Q: What are the starting sequences?

Target, a DUF1801 domain-containing protein from Bacteroidota: MRNDTLFSTVEAYWAAQPSQTLPRLLELRAFILEVAPQAEERINYNIPAYALVPGGKRDQQILIAGYARHVGFYPSPAVISHFAQELAGYEQGKGSVQFSIQDALPRDLILRMVRYRMERLEKEGK

Starting nanobody: QVQLVETGGGLVQPGGSLRLSCTASGFTFSKYFMTWYRQAPGKQRELVAVIFRSESLTNYTDSVRGRFTISRDNTKNMVYLQMNSLKPEDTAVYYCNVNNGRSWGQGTQVTVSS

The two are predicted to dock like this:
Amino acid sequence: MRNDTLFSTVEAYWAAQPSQTLPRLLELRAFILEVAPQAEERINYNIPAYALVPGGKRDQQILIAGYARHVGFYPSPAVISHFAQELAGYEQGKGSVQFSIQDALPRDLILRMVRYRMERLEKEGK
Amino acid sequence: QVQLVETGGGLVQPGGSLRLSCTASGFTFSKYFMTWYRQAPGKQRELVAVIFRSESLTNYTDSVRGRFTISRDNTKNMVYLQMNSLKPEDTAVYYCNVNNGRSWGQGTQVTVSS
């Protein structure tokens, strides 16, 4: 049975990450903020969340998480589906993709995924 | 406009100590976390230590944990790296960074050699 730590701030989350994982996770964060510098950074579902519109809830957020040997990127099911061919070499779920900490993050691909998510939200926001 | 200037590097024998300093300007220092990275010849830049706005919250790469201590002085806009029990594998150019951003200084060389 695991006793999970609840995080109230992203800084507490960062401080608790495995040291081998933290650099990749902070790099992933930096890519998100490069495209979306106005994103509101908070904890949601006990992991870092980036609200792409003011006050944005889960359906307007990108989330990231650190694990022992990879980082998780949660840009939404629509984003994963749109980039499916370019993501074929990565482990993925319906709304998620994993990046091994052993490899460089695919910077250009991640930037395009975040930009695509923002473009969709702008169209949906009338 | 972000400016980062690293100092305090030098040549030291194994087991020795150095204290690196980073002077930061062009941003509100106390609002951001600060990191030290290092880069050995032919290798990628790697995280060494991070200190958050809550100064008691830190993280270190495993190879330096217990030997290096990161600290900050928000009144002087400075971040420090106290390096004790230095080993040859600590030889690298050391860089500080703000908020894991894209601005880098010139770095300061640390060489650990007998």
């Amino acid at each position: 049975m695991r006793n999970d730590t609840l995080f109230s701030t992203v800084e507490a989350y960062w401080a608790a990450q495995p040291s081998q994982t933290l650099p990749r996770l902070l790099e992933l964060r930096a890519f998100i903020l490069e495209v979306a510098p106005q994103a509101e950074e908070r904890i949601n579902y006990n992991i870092p969340a980036y609200a792409l519109v003011p006050g944005g809830k889960r359906d307007q957020q990108i989330l990231i998480a650190g694990y022992a040997r990879h980082v998780g990127f949660y840009p939404s099911p629509a984003v994963i589906s749109h980039f499916a061919q370019e993501l074929a070499g990565y482990e993925q779920g319906k709304g998620s993709v994993q990046f091994s900490i052993q490899d460089a993050l695919p910077r250009d691909l991640i930037l395009r995924m975040v930009r695509y998510r923002m473009e969709r939200l702008e169209k949906e926001g009338k | 406009q972000v400016q980062l200037v690293e100092t305090g590097g030098g040549l030291v024998q194994p087991g020795g100590s150095l204290r690196l300093s980073c002077t930061a300007s062009g941003f509100t220092f106390s609002k951001y976390f600060m990191t030290w990275y290092r880069q050995a010849p032919g290798k990628q830049r790697e995280l060494v230590a991070v200190i958050f706005r809550s100064e008691s919250l830190t993280n270190y790469t495993d190879s330096v944990r217990g030997r290096f201590t990161i600290s900050r002085d928000n009144t002087k806009n400075m971040v420090y790296l106290q390096m004790n029990s230095l080993k040859p594998e600590d030889t690298a150019v050391y860089y500080c960074n703000v908020n894991n951003g894209r601005s880098w200084g010139q770095g300061t060389q640390v060489t650990v050699s007998s």

How does the nanobody sit?

A: Its CDR2 residues Phe52, Arg53 and Leu57 cover a helical patch formed by the target's Glu11, Trp14 and Ala15, while Asn59 hydrogen-bonds to the target backbone. Phe33 in CDR1 and Asn99 and Asn100 in CDR3 meet the helix carrying the target's Leu26 and Arg29. Numbering is sequential along each chain, not an antibody scheme. All structures and binding changes here are computed rather than measured. Each trial is compared with the reference, the best design so far.

Q: The binder's Asn99 hydrogen-bonds to the target's Arg29. With N99S, is its predicted hold firmer?

A: No, less firm. Serine hardly reaches Arg29, and the binder's Asn100 switches its hydrogen bond from the Leu26 backbone to Arg29. Serine probably gives up a contact without offering one of its own.

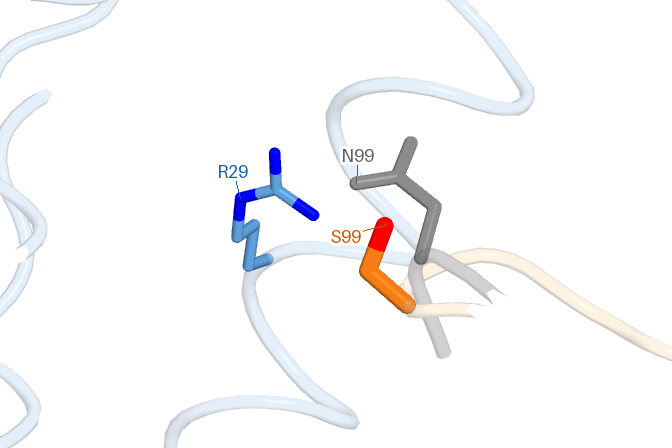
N99S beside the target's Arg29, with the old side chain gray, the new one orange and target residues blue. In every panel, a dashed line is a polar contact in that particular model; the text counts only contacts that most of the models share.

Q: The binder's Phe52 packs against Glu11, Trp14 and Ala15. What is the predicted consequence of F52V?

A: Greatly reduced binding, with no reliable pose. Valine is probably too small to cover that patch as the ring does.

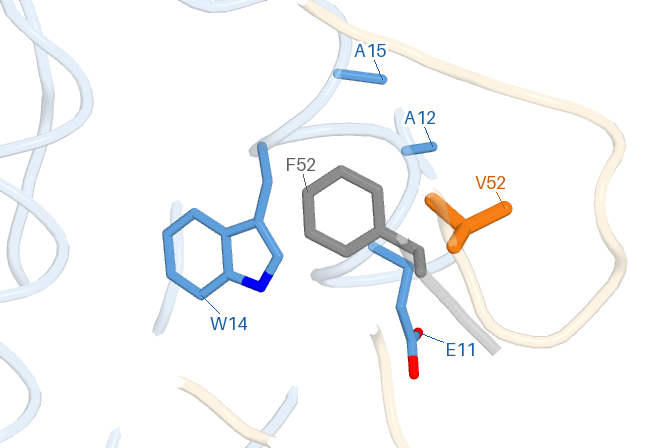
F52V with the target's Glu11, Ala12, Trp14 and Ala15.

Q: The binder's Ser54 grazes Glu11, and its Asn100 bonds to the Leu26 backbone. Would S54Y+N100G give a better predicted binder?

A: No, a far worse one, which cannot be placed with confidence. Added bulk in CDR2 or a looser CDR3 could be responsible, but the pair does not separate them.

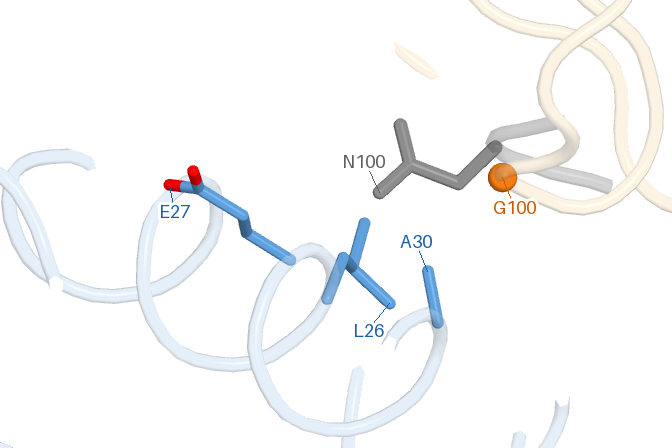
N100G near the target's Leu26, Glu27 and Ala30.

Q: The binder's Asn59 bonds to the backbone of Trp14, Ala15 and Gln17 and touches Leu22. Does F52N+N59F, which also replaces the ring over Trp14, gain predicted binding?

A: No, it loses heavily, and no dependable pose emerges. Phenylalanine cannot make those hydrogen bonds and asparagine offers little nonpolar surface, so either substitution might be costly.

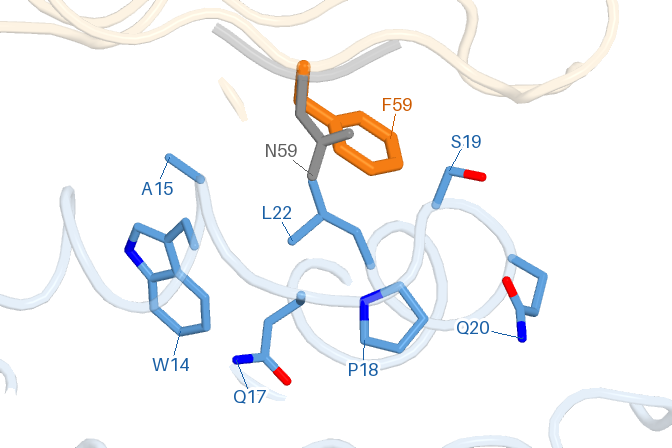
N59F overlaid on the reference pose, near the target's Trp14, Ala15, Gln17 and Leu22.

Q: Glu55, in CDR2, makes no lasting contact with the target. Is predicted binding preserved, improved or reduced by E55P?

A: Improved, and this becomes the reference. Proline makes no lasting contact either, so contacts do not explain the gain. It may stiffen the loop in a useful shape.

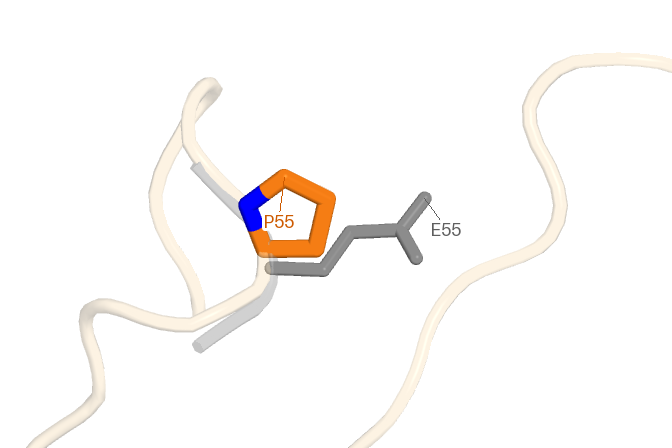
E55P, with no target residue close enough to be drawn.

Q: The binder's Ser54 now bonds through its backbone to Glu11. Would S54D be expected to hold the target more firmly?

A: Yes, more firmly, and it is carried forward alongside Pro55. Aspartate keeps the same backbone bond, so the cause is unclear, though it could lie in the loop's conformation.

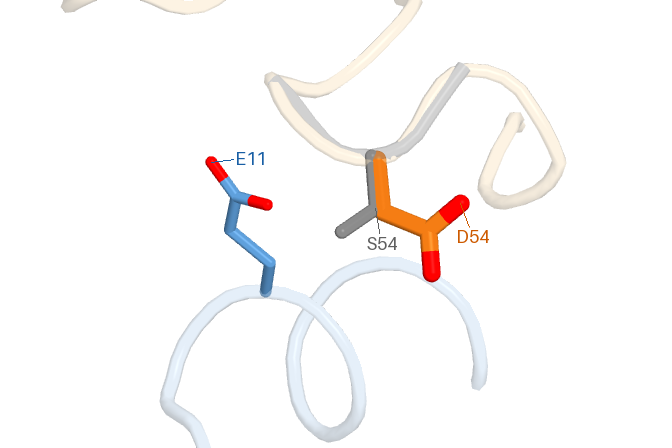
S54D beside the target's Glu11.

Q: The binder's Phe33 now rests on Trp14, Leu26 and Arg29. What does F33Y do to predicted binding?

A: It leaves it essentially unaltered, so Phe33 stays. Tyrosine packs only on Leu26, while the binder's Asn100 loses its bond to that residue and Asn59 gains contact with Ala15. The hydroxyl seems tolerated but unhelpful in this setting.

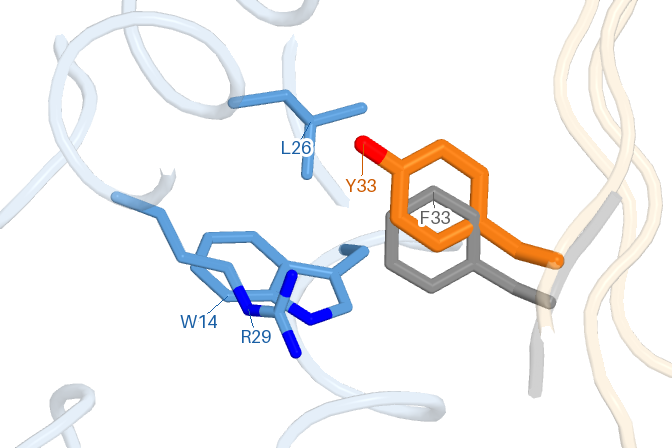
F33Y with the target's Trp14, Leu26 and Arg29.

Q: The binder's Phe33 and Phe52 both touch Trp14. Would F33R+F52N make a better predicted binder?

A: No, a much worse one, with no trustworthy pose. Both rings go at once, plausibly stripping the nonpolar cover from Trp14, though neither substitution can be singled out.

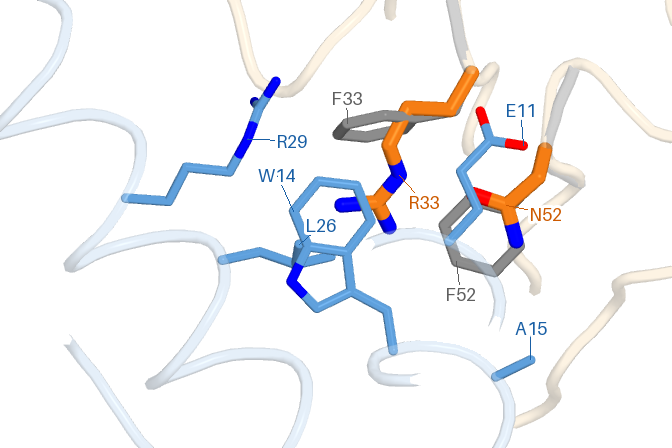
F33R+F52N overlaid on the reference pose, with the target's Glu11, Trp14, Ala15, Leu26 and Arg29.

Q: Does N99R, replacing the binder's asparagine that bonds to Arg29, count as a predicted gain?

A: No, it loses binding. It sets a positive charge beside the target's Arg29, so repulsion is the likely reason. The binder's Phe33 also loses Trp14, and its framework Asp62 loses a hydrogen bond to Ser19.

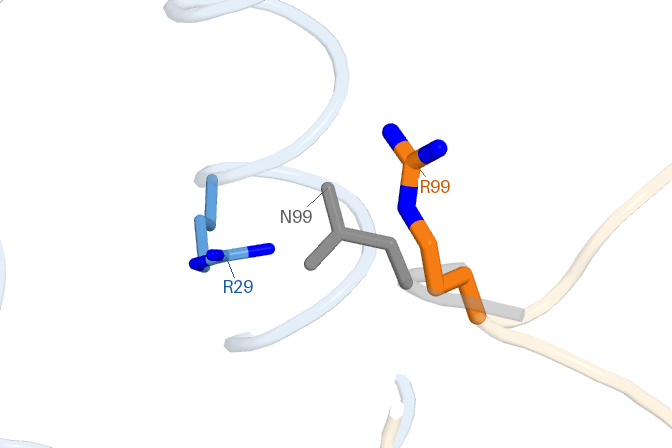
N99R beside the target's Arg29.

Q: F52H swaps the binder's ring over Glu11, Trp14 and Ala15 for another. Is predicted binding preserved, improved or reduced?

A: Sharply reduced, without a credible pose. Histidine is aromatic but smaller and more polar. Together with valine, it suggests this site needs both size and hydrophobicity.

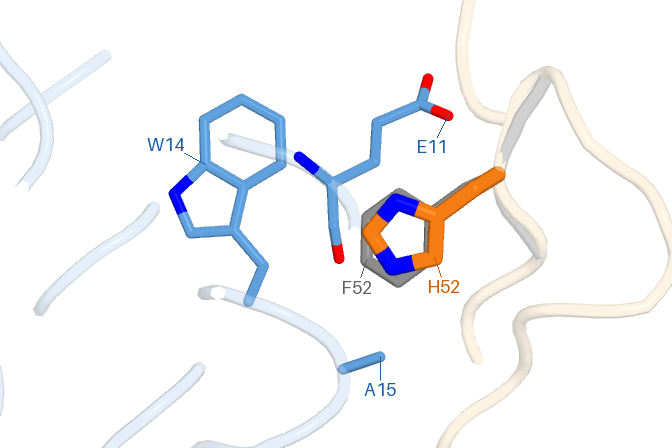
F52H overlaid on the reference pose, with the target's Glu11, Trp14 and Ala15.

Q: Arg102, in CDR3, forms a salt bridge with the target's Glu34 and lies near its Arg107. Would R102K tighten the predicted hold?

A: No, it holds about as firmly as before and is not kept. Lysine retains both the salt bridge and the like-charged neighbour, which probably explains the tie, although the binder's Phe33 slips off Trp14.

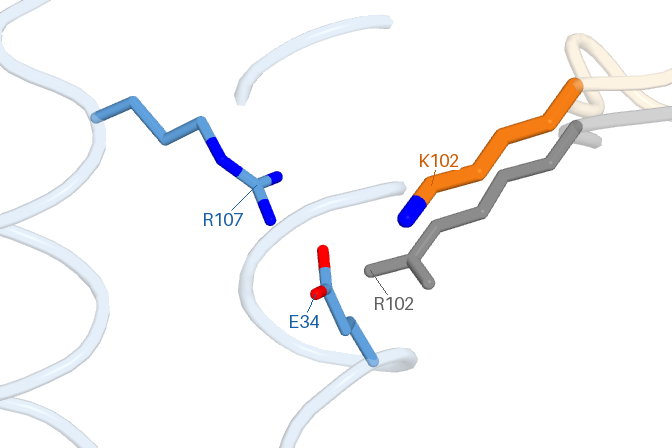
R102K with the target's Glu34 and Arg107.

Q: The binder's Asn59 bonds to the backbone of Trp14 and Gln17, and its Asn99 to Arg29. What is predicted for N59Y+N99W?

A: Severely reduced binding, with no convincing placement. Two large rings replace small polar groups, perhaps crowding the interface and breaking hydrogen bonds. Their separate effects are unknown.

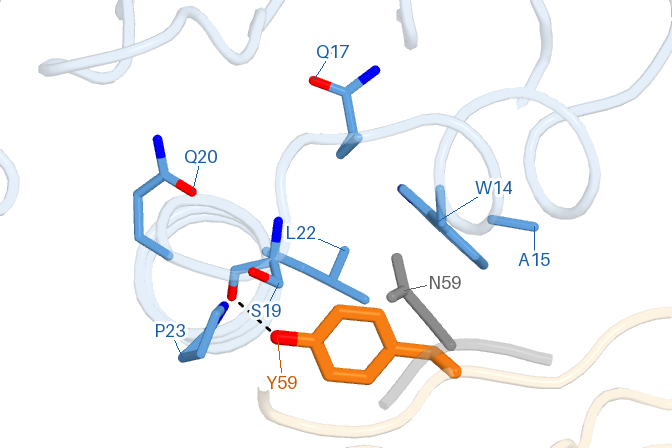
N59Y near the target's Trp14, Ala15, Gln17 and Leu22.

Q: The binder's Leu57 packs on Glu11 and Ala15. Should I expect a better binder from L57M?

A: No, the prediction is far worse. Methionine touches Glu11 and Ala12 but leaves Ala15, while the binder's Asp54 loses its bond to Glu11 and Phe33 loses Trp14. Leucine's branched shape may seat CDR2 in a way the longer, flexible chain cannot.

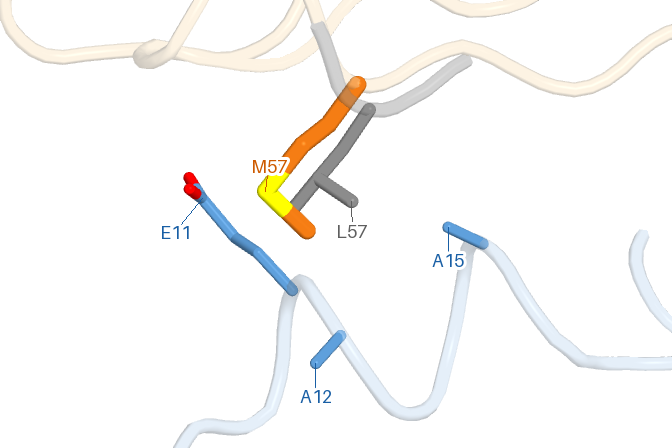
L57M with the target's Glu11, Ala12 and Ala15.

Q: The binder's Phe33 lies on Trp14, Leu26 and Arg29, and its Asn99 bonds to Arg29. Is F33Y+N99V a predicted gain-of-binding variant?

A: Yes, it gains greatly and becomes the reference. Tyr33 packs on Glu11, Trp14 and Arg29 and hydrogen-bonds to Trp14, while Val99 packs on Leu26. This comes despite the binder losing Asn100's bond to Leu26, Arg102's salt bridge and Arg53's packing on Glu11.

F33Y alone was neutral, so valine appears necessary here, perhaps covering Leu26 and letting tyrosine settle against Trp14. Whether valine would suffice alone is untested.

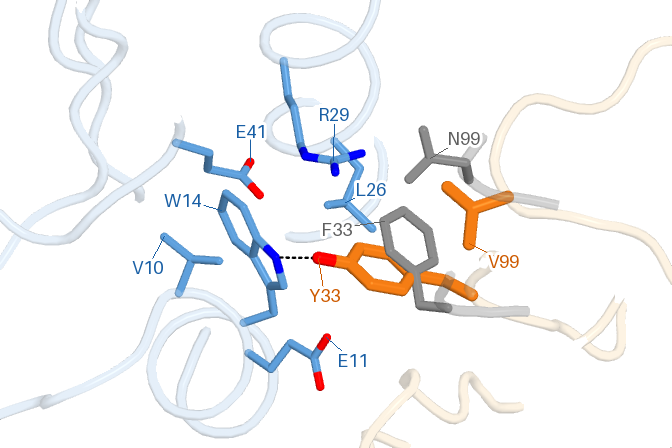
F33Y+N99V with the target's Glu11, Trp14, Leu26 and Arg29.

Q: The binder's Tyr33 bonds to Trp14, and its Leu57 now touches Glu11, Ala12 and Ala15. Does Y33I+L57T preserve, improve or reduce predicted binding?

A: It reduces it drastically, leaving the pose uncertain. Isoleucine lacks the ring and hydroxyl, and threonine is shorter and more polar than leucine. Either could undermine the packing.

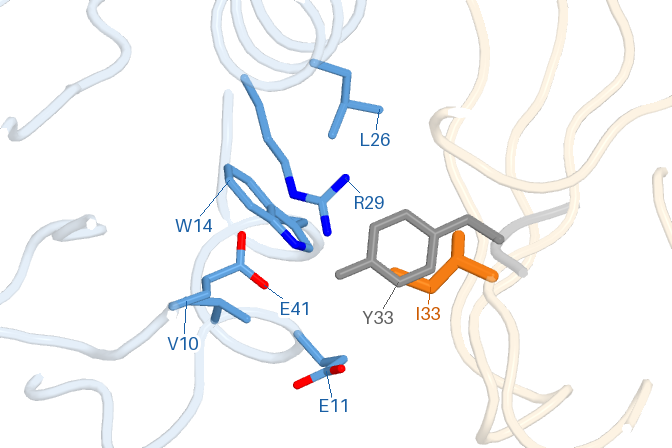
Y33I with the target's Glu11, Trp14, Leu26 and Arg29.

Q: The binder's Asp54 bonds through its backbone to Glu11. Is D54Q predicted to grip more firmly?

A: No, about as firmly, so Asp54 remains. Glutamine keeps the backbone bond, which suggests the negative charge is not essential.

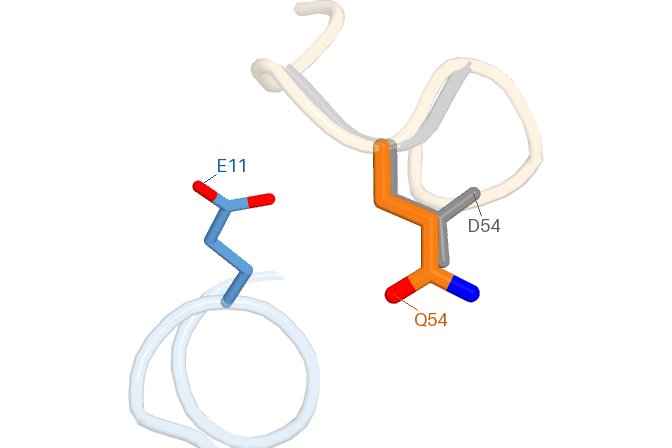
D54Q beside the target's Glu11.

Q: The binder's Arg102 now has only the target's like-charged Arg107 nearby. What is the predicted effect of R102L?

A: Binding is essentially unaltered, and arginine stays. Leucine removes the charge but finds no stable contact, so this position seems to contribute little.

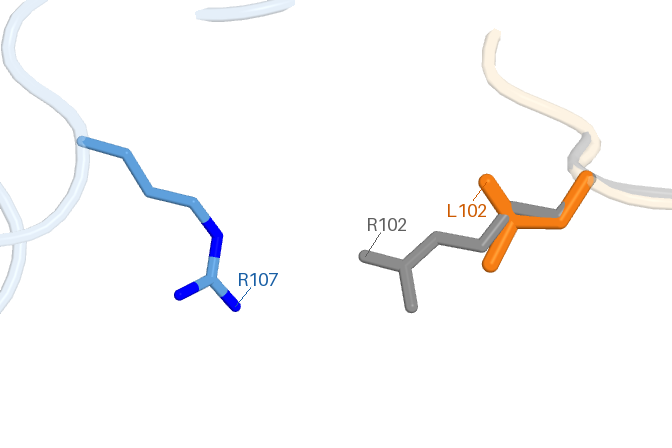
R102L near the target's Arg107.

Q: The binder's Tyr33 packs on Glu11, Trp14 and Arg29. Would Y33R give a better predicted binder?

A: No, a far worse one, with no reliable pose. Arginine probably fails to replace the ring against Trp14, and it brings positive charge toward the target's Arg29.

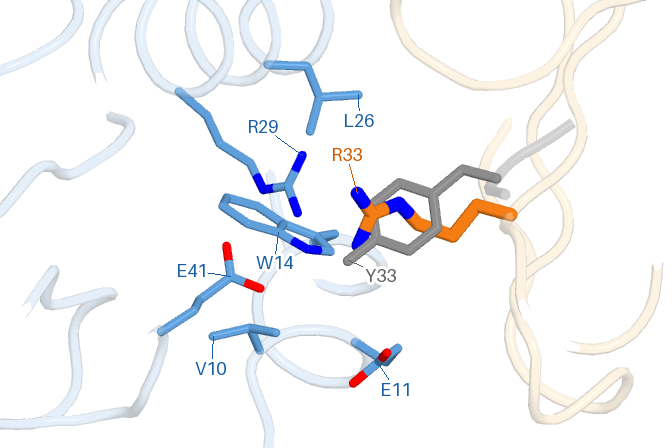
Y33R with the target's Glu11, Trp14, Leu26 and Arg29.

Q: Which design comes out best overall?

A: The one carrying F33Y+S54D+E55P+N99V. It has a confidently modelled interface and is predicted to bind far better than the start.

Final nanobody: QVQLVETGGGLVQPGGSLRLSCTASGFTFSKYYMTWYRQAPGKQRELVAVIFRDPSLTNYTDSVRGRFTISRDNTKNMVYLQMNSLKPEDTAVYYCNVVNGRSWGQGTQVTVSS

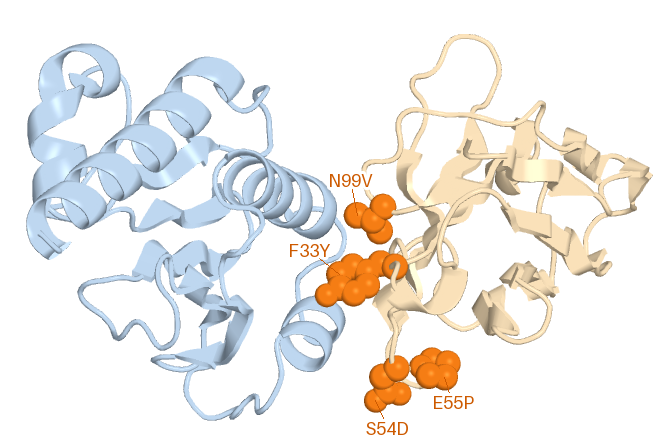
The whole final complex, with the target pale blue, the binder pale orange and side chains that differ from the start as orange spheres.

Q: What does this target want from a binder?

A: The predictions favor close packing around the target's Glu11, Trp14 and Ala15, supplied by a large hydrophobic ring at binder position 52 and leucine at 57. They favor tyrosine at 33, bonding to Trp14, paired with a compact nonpolar valine at 99 against Leu26.

Polar contacts surround this core. The binder's Arg53 forms a salt bridge with Glu11, and its Asn59 bonds to the target backbone, though neither is tested alone. Proline is favored at 55, aspartate or glutamine suits 54, and 102 is permissive.

The predictions argue against smaller or more polar residues at 52, methionine at 57, serine at 99, and arginine at 33 or 99, close to the target's Arg29. Large rings at 59 also look risky, although they appear only in paired substitutions.